The target is a DUF6879 domain-containing protein from Streptomycetaceae.

Target sequence: MLGGEEFGRLFDTFERTAFRLETLAVYDVQEEQEEIRRFLAGEDMGPEWDDNPWVRSMTDRGKHVSRVHVLRSPLTDYLRYELSAYPGNSRAGEVIGIVDLSEQQVAGLPDHDFWLFDDRDVYRMHYTQGGRFTGAEPLPHDKVAEYRGYRDLALRHAVPFAAYWERHR

Starting minibinder sequence: MSEEERRRRDEELLERLTAALAAGDREAYEILREIFRTSPDVTFGDIRDAFRRAREEAGLSSQQIFGLTRRPFRPFNLFHFLFS

A model of the two together, with the target as the first chain:
């Protein structure tokens, strides 16, 4: 089980690709609470809102960063906050898809988050019931084909984020 | 620029980041942007150490420091990791 520091180092070391499946309705990040309040109050979030230099640093070096966010509409306040920042991530080169389970049925997606690095290294992400991160579990090599399958299934059903956001923002 | 010159610049950027964070200076965001643009050898751990040193020096909460950087690190809830 990797804690945050060890898991964060994987972003220094992966070679070509990083894919994430996101499945939670809320991620409990204490540091975001004031920012969430400002967003929901309608405050101007500033030019930094539309920027993601960390993602850009990876994509400028030729790495591919992508995710599919599995969710259910109508969007909660948290999801509106989170998705409102995705345009900046997309401009920085991240490929973002949405699977809205209120709009389509998709059998066979996992009910948990994972990261797949370089098409070969899978980490299952663990959270409390309230959505607080507790660790990243490296999965055995014989699980990789299964998780590649989950990624491919998610990508086949995903709507591009820009199209999704135009309909739901 | 030589490898040694890059390493010295990177160390200066990290020291400036720590100082800006500890002072509550909004320049911290621009310093992080510069590190990401120009300093591929600066690791996640180096940045986390800078945040930790700034918190300890200034007595700031992780939430206060997070607000200073204005979300350059919003990929996937990873940046609470800078404080653990």
């Amino acid at each position: 089980m990797l804690g945050g520091e060890e898991f964060g180092r994987l972003f220094d070391t992966f070679e070509r690709t990083a894919f994430r499946l996101e499945t939670l309705a809320v991620y409990d990040v204490q540091e975001e609470q004031e920012e969430i309040r400002r967003f929901l109050a309608g405050e101007d979030m500033g030019p930094e809102w539309d920027d993601n230099p960390w993602v850009r640093s990876m994509t400028d070096r030729g790495k591919h960063v992508s995710r599919v966010h599995v969710l259910r509409s109508p969007l909660t306040d948290y999801l509106r906050y989170e998705l409102s920042a995705y345009p900046g991530n997309s401009r920085a080169g991240e490929v973002i898809g949405i699977v809205d389970l209120s709009e389509q049925q998709v059998a066979g997606l996992p009910d948990h988050d994972f990261w797949l690095f370089d098409d070969r290294d899978v980490y299952r992400m663990h959270y409390t019931q309230g959505g607080r991160f507790t660790g990243a579990e490296p999965l055995p090599h014989d699980k990789v084909a299964e998780y590649r399958g989950y990624r491919d299934l998610a990508l086949r059903h995903a709507v591009p984020f820009a199209a999704y956001w135009e309909r739901h923002r | 620029m030589s490898e040694e010159e890059r390493r010295r610049r990177d160390e200066e950027l990290l020291e400036r980041l720590t100082a800006a964070l500890a002072a509550g200076d909004r320049e911290a965001y621009e310093i992080l942007r510069e590190i990401f643009r120009t300093s591929p050898d600066v690791t996640f751990g180096d940045i986390r150490d800078a945040f930790r040193r700034a918190r300890e020096e200034a007595g700031l909460s992780s939430q206060q420091i997070f607000g200073l950087t204005r979300r350059p690190f919003r990929p996937f809830n990873l940046f609470h990791f800078l404080f653990s």

All structures and effects on binding described here are computational predictions, not measurements.

The first candidate carries Arg33→Asn in the binder's second helix. All told, it is predicted to bind more weakly than the starting design. Arg33 forms a salt bridge with target Asp51 and rests against target Pro53. Asparagine is shorter and uncharged, so it probably forfeits that pairing, although the variant cannot be placed reliably on the target. Arg33 stays.

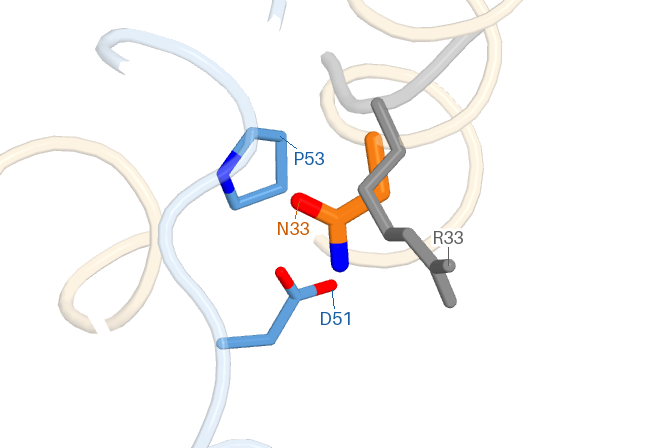
Arg33→Asn, with the old side chain in gray, the new one in orange, and target Asp51 and Pro53 in blue. Throughout, dashed lines are the polar contacts of just the one model drawn; some don't hold up in repeat predictions, and the text doesn't count them.

The next candidate combines Arg71→Trp and Phe76→His, in the loop before helix 5, with Phe81→Arg in that helix. Its predicted grip on the target loosens. Binder Arg71 pairs with target Glu35, while binder Phe76 lies against the target's Val65, Arg67, Glu94 and Trp115. Binder Phe81 covers target Gly4, Phe7 and Phe133. A salt bridge and aromatic packing are thus at stake together, and the new arrangement is uncertain. No single mutation can be blamed, and none is kept.

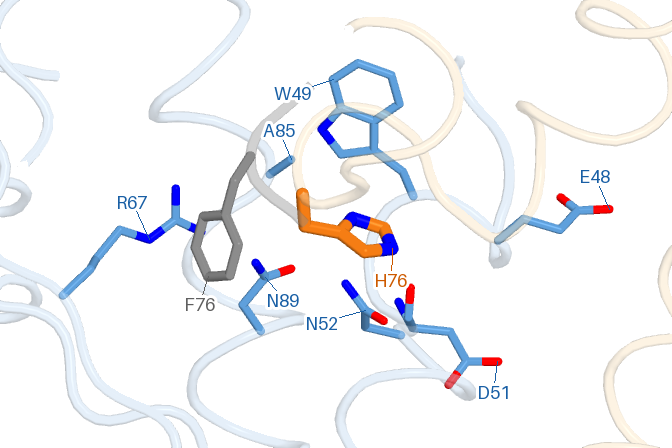
Phe76→His, overlaid on the earlier design's pose, with target residues including Trp49, Asn52, Arg67 and Asn89.

Applied to the starting design, Leu78→Glu in helix 5 is predicted to favor binding. Leucine sits among the target's Phe7, Phe11 and Trp54. Glutamate still touches target Phe7 and reaches Met125 and Phe133, while forming a salt bridge with target Arg20 and a hydrogen bond with target Tyr127. These polar partners plausibly repay the cost of putting a charge among aromatic rings and near target Asp113. The candidate becomes the best design so far.

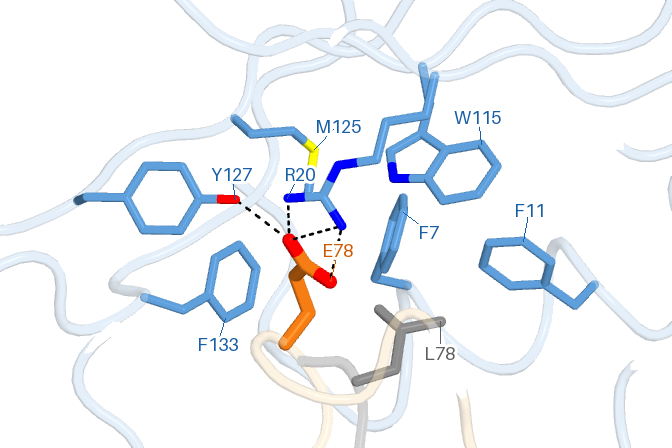
Leu78→Glu among target Phe7, Phe11, Arg20, Trp115, Met125, Tyr127 and Phe133.

It seems from the modelling that Glu78→Gln, placed in the best design so far, is highly unfavorable to binding. No dependable binding geometry emerges. Glutamine has nearly the shape of glutamate and can still form hydrogen bonds, but it cannot make the salt bridge with target Arg20. This suggests that a polar side chain here needs the negative charge to earn its place. Glu78 is retained.

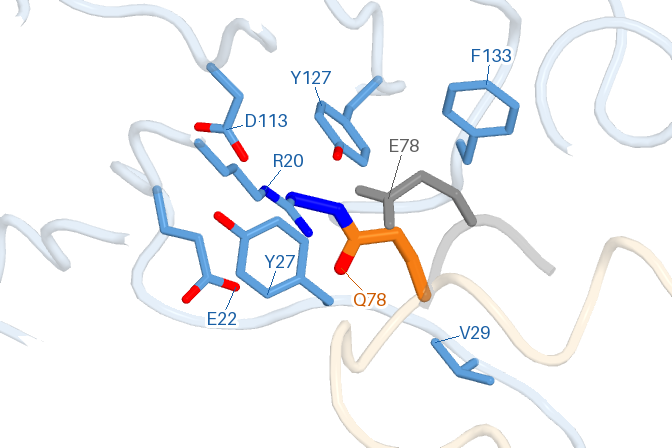
Glu78→Gln with target residues including Arg20, Asp113, Tyr127 and Phe133.

Following Tyr29→Ile, Glu78→Val and Phe79→Gly, the complex is predicted to be far less stable. In the binder's helix 2, Tyr29 hydrogen-bonds to target Asp51, and in helix 5, Phe79 nestles against target Phe11 and Trp54. Isoleucine lacks the hydroxyl, valine lacks the charge that pairs with target Arg20, and glycine has no side chain and tends to destabilize helices. Any of these could contribute, as the variant's placement is unresolved. All three are dropped.

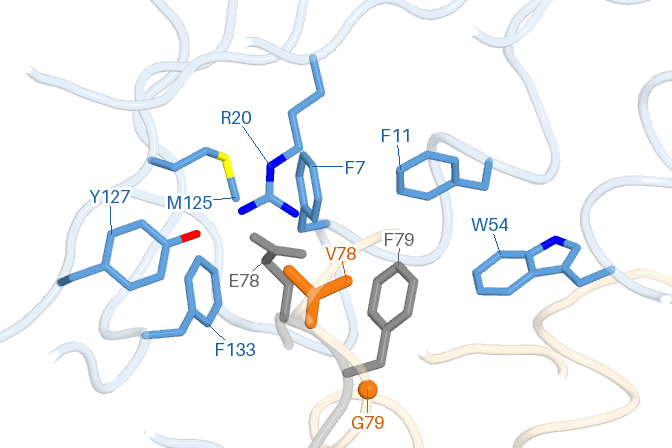
Glu78→Val and Phe79→Gly with target residues including Phe11, Arg20, Trp54 and Tyr127.

Another candidate pairs Gln63→Asn in helix 4 with Glu78→Met. All told, it is expected to bind far more weakly, and it is set aside. Binder Gln63 touches target Glu31, which a shorter side chain may not reach. Methionine could suit the aromatic surroundings of binder position 78, but cannot reproduce glutamate's bonds to target Arg20 and Tyr127. Both explanations are tentative, since the new contacts cannot be assigned.

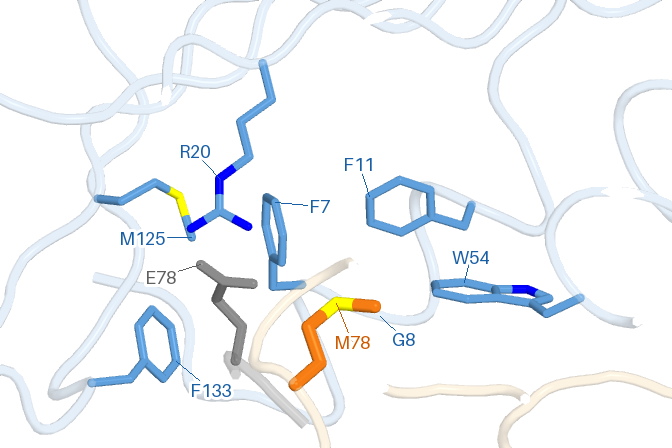
Glu78→Met with target residues including Phe7, Phe11, Arg20 and Met125.

Applied together to the best design so far, Asn77→Pro and Phe81→Lys favor binding in the prediction. At the start of helix 5, asparagine contacts target Tyr27 and Val29, whereas proline contacts target Glu22 and Tyr27. Proline often fits a helix's first turn and may stiffen it. At binder position 81, the ring against target Gly4 and Glu5 gives way to a lysine against target Phe133. The whole binder also shifts, bringing its Phe44 onto target Phe11 and Asp12. Credit cannot be divided, and both mutations go forward.

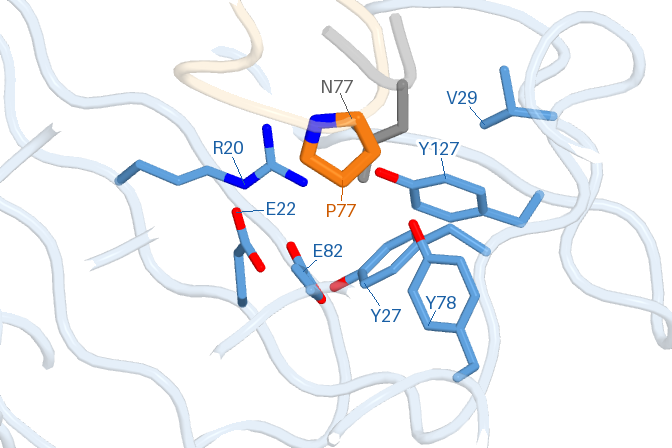
Asn77→Pro with target residues including Arg20, Glu22, Tyr27 and Val29.

With Phe44→Leu in helix 3, the modelled grip on the target loosens. Phenylalanine spans the target's Gly8, Phe11, Asp12 and Trp54. Of these, leucine holds only Asp12, where the backbone hydrogen bond survives. The smaller side chain apparently fills this aromatic patch less well, so Phe44 stays.

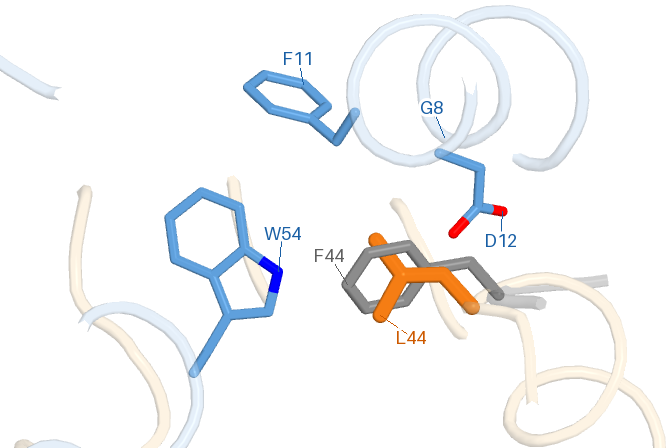
Phe44→Leu beside target Gly8, Phe11, Asp12 and Trp54.

It seems that Phe44→Leu together with Phe79→Leu is strongly unfavorable to predicted binding. This time binder Leu44 keeps the ring's partners except target Phe11, while binder Leu79 adds target Phe7 and Phe11 to the existing contact with Trp54. The penalty is greater than for Phe44→Leu alone, which points to a cost from Phe79→Leu in this setting. The contacts do not explain that cost: touching more residues need not mean fitting better. Both phenylalanines remain.

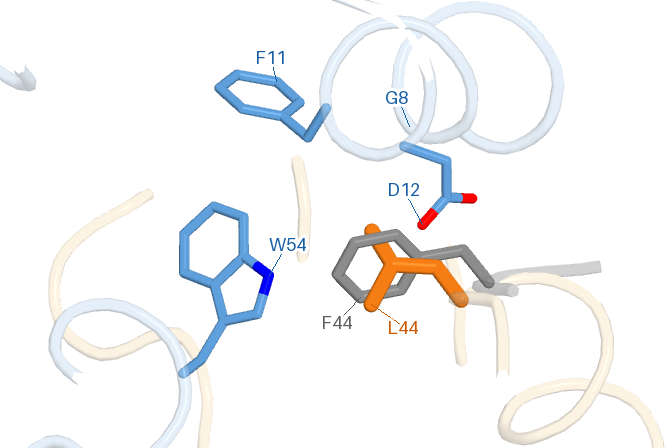
Phe44→Leu in the double mutant, with target Gly8, Phe11, Asp12 and Trp54.

Following Thr18→Val, Arg74→Phe and Lys81→Phe, the computed complex is more stable. Binder position 18, in helix 1, has no lasting target contact before or after. In the loop, Arg74 gives up a salt bridge with target Glu32, and its replacement finds no steady partner. Restoring binder Phe81 trades contact with target Phe133 for Gly4, Glu5 and Gly8, where the glycines leave room for a ring to lie against the target helix. Elsewhere, binder Arg48 gains a salt bridge with target Glu5, and binder Ser62 a hydrogen bond with target Glu31. No mutation is isolated, and all three enter the best design so far.

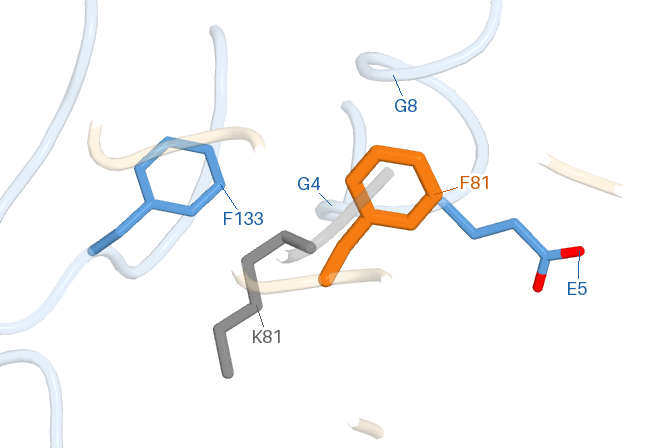
Lys81→Phe with target Gly4, Glu5, Gly8 and Phe133.

The next candidate carries Pro72→His in the loop before helix 5. All told, it is predicted to bind about as strongly as the best design so far. Both residues lean on target Trp49 and make a backbone hydrogen bond to target Asn52, which may explain the tolerance. Histidine also reaches target Ala85, but neighboring binder Arg71 loses its backbone hydrogen bond to target Glu35 and its contact with target Trp49. Pro72 is kept.

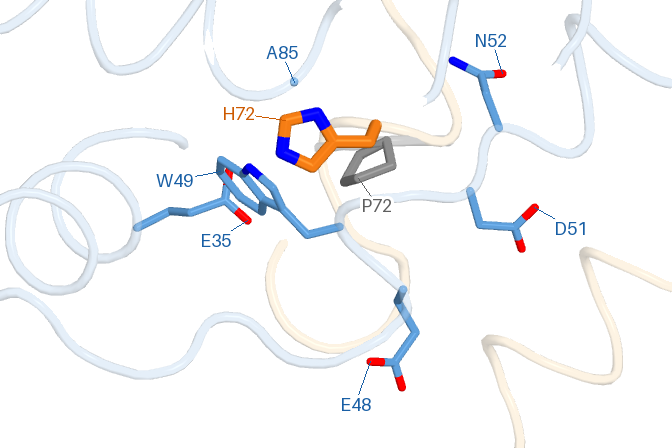
Pro72→His with target residues including Glu35, Trp49, Asn52 and Ala85.

With Ser62→Tyr in helix 4, the predicted grip loosens sharply. Serine hydrogen-bonds to target Glu31, while tyrosine merely lies against it. Binder Phe66, a turn along the helix, also loses contact with target Glu32 and Glu35. The bulky ring may keep this helix from seating closely, and the mutation is discarded.

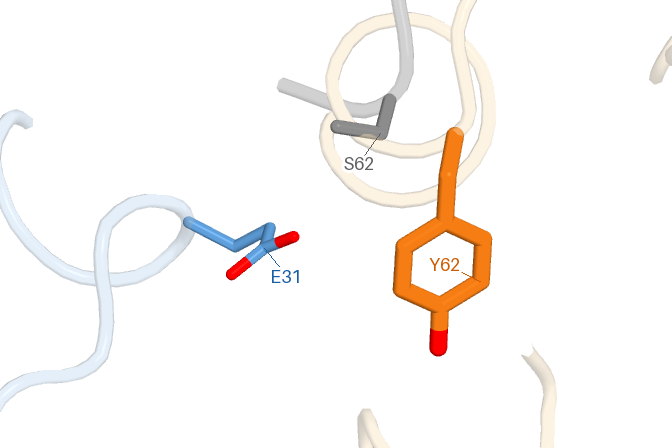
Ser62→Tyr beside target Glu31.

Applied to the best design so far, Arg26→Met, Phe66→Ser and Glu78→Lys strongly disfavor binding in the calculation. They remove a salt bridge from helix 2 to target Glu48, take away the ring covering target Glu31, Glu32 and Glu35, and reverse the charge facing target Arg20. Repulsion is a plausible contributor, but the mutations come together and yield no trustworthy bound structure. None is adopted.

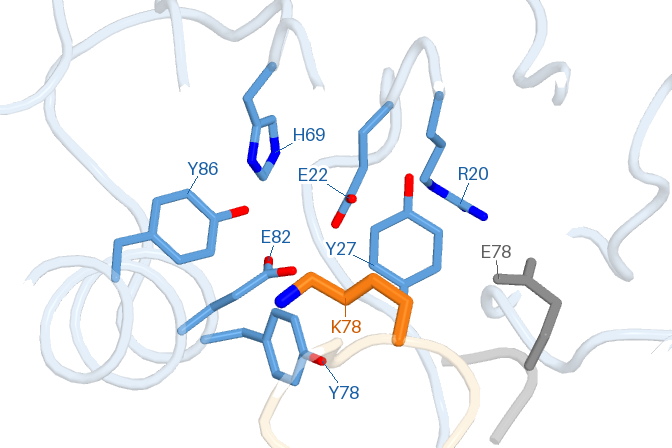
Glu78→Lys, overlaid on the earlier design's pose, with target residues including Arg20, Glu22 and Tyr27.

It seems that Pro40→Trp, Thr43→Tyr and Phe83→Asn are together very unfavorable to modelled binding. In the loop before the binder's helix 3, Pro40 only grazes target Arg61 and Thr43 rests on target Asp12. In helix 5, Phe83 meets target Glu31. Large rings might distort the loop, but it is unclear how this variant would sit on the target. The candidate is dropped.

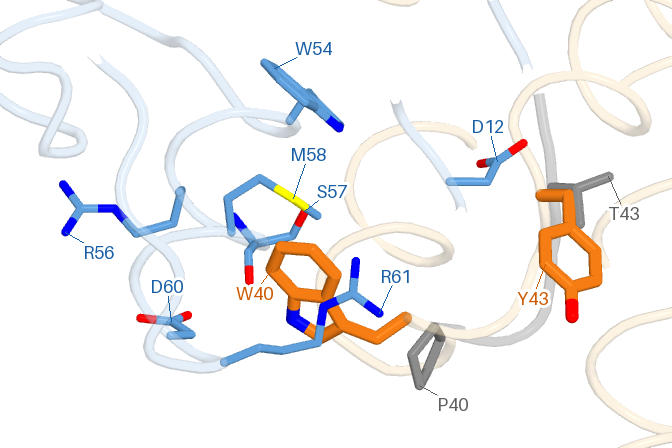
Pro40→Trp and Thr43→Tyr, overlaid on the earlier design's pose, with target residues including Asp12, Trp54 and Arg61.

Following Phe83→Asn alone, the predicted complex is far less stable, so this mutation can cause a large loss without the two loop changes. Asparagine still touches target Glu31 and even adds a hydrogen bond to it. However, binder Phe44 loses packing against target Phe11 and Asp12, and binder Phe66 against target Glu32. The ring may help seat the wider interface in a way that the new hydrogen bond cannot. Phe83 stays.

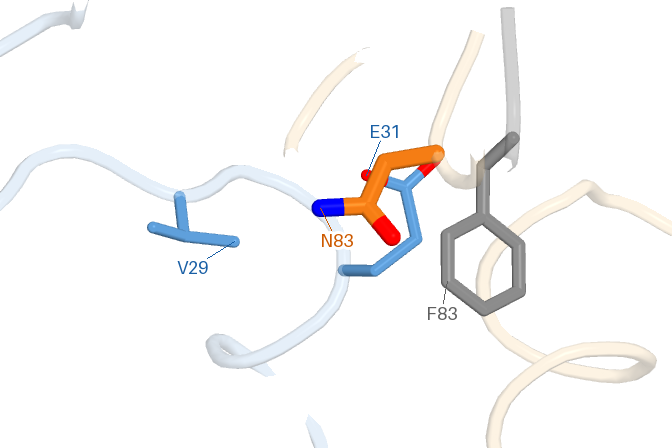
Phe83→Asn beside target Val29 and Glu31.

Another candidate combines Thr43→Asn, Pro75→Thr and Phe81→Arg. All told, it is expected to bind much more weakly. Binder Asn43 only brushes target Asp12, against which threonine sits. In the loop before helix 5, Pro75 contacts target Trp54 and makes a backbone hydrogen bond to target Arg67, whereas Thr75 bonds to target Asn52 and Asn89. Binder Arg81 leaves the target's Gly4, Glu5 and Gly8 for its Phe133, close to the positive charge of its Arg132. Lost packing and repulsion may both matter, and the mutations are not kept.

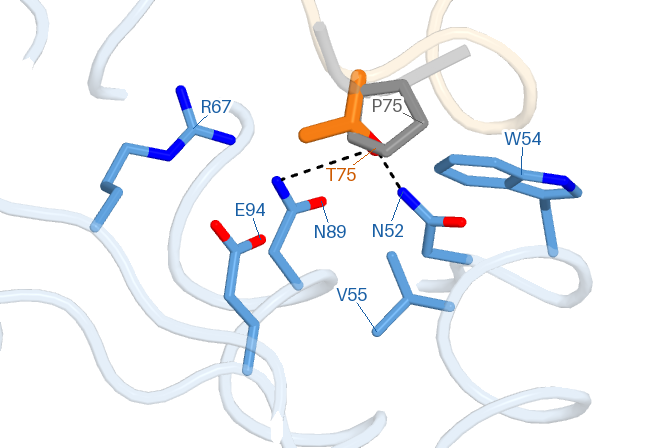
Pro75→Thr with target residues including Asn52, Trp54, Arg67 and Asn89.

With His80→Ala in helix 5, the computed grip neither tightens nor loosens appreciably. Histidine makes only glancing contact with target Val29, and alanine settles against the same residue. The imidazole ring apparently adds little, and the best design so far is unchanged.

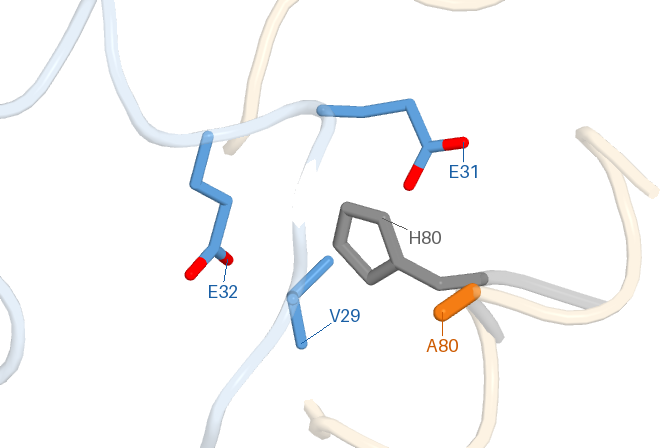
His80→Ala with target Val29, Glu31 and Glu32.

The best design overall carries Thr18→Val, Arg74→Phe, Asn77→Pro and Leu78→Glu, with position 81 back at its original phenylalanine. It is predicted to bind far better than the start, through a confidently modelled interface.

Final sequence: MSEEERRRRDEELLERLVAALAAGDREAYEILREIFRTSPDVTFGDIRDAFRRAREEAGLSSQQIFGLTRRPFFPFPEFHFLFS

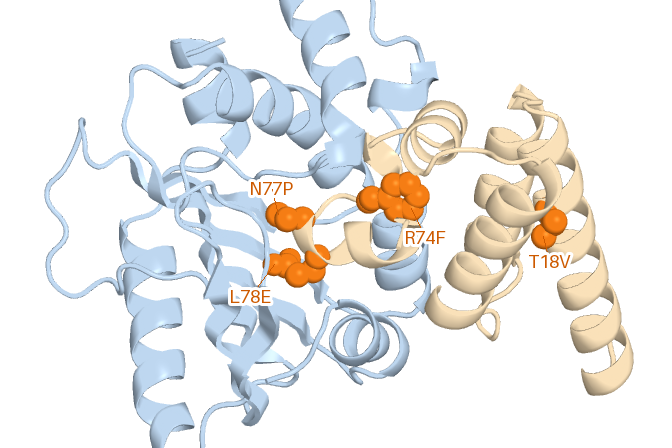
The final complex, with the target in pale blue, the binder in pale orange, and side chains that differ from the start as orange spheres.

Against this target, the predictions favor a well-placed negative charge surrounded by aromatic packing. Binder position 78 does best as glutamate, paired with target Arg20 and hydrogen-bonded to target Trp115 and Tyr127. Phenylalanine is favored at binder positions 44 and 79, against target Phe11 and Trp54, and at 83, against target Glu31. Binder position 33 suits an arginine that reaches target Asp51, and 62 a small hydrogen-bonding serine beside target Glu31. The binder's Tyr29, Phe66, Phe76, Pro77 and Phe81 add packing, and its Arg26 and Arg71 meet target glutamates, though these positions are tested only in combination. Binder positions 72 and 80 tolerate the replacements tried.

The predictions argue against neutralizing or reversing the charge of binder Glu78, shrinking the phenylalanines at 44, 79 and 83, putting bulk at 62, or trading Arg33 for a short neutral side chain.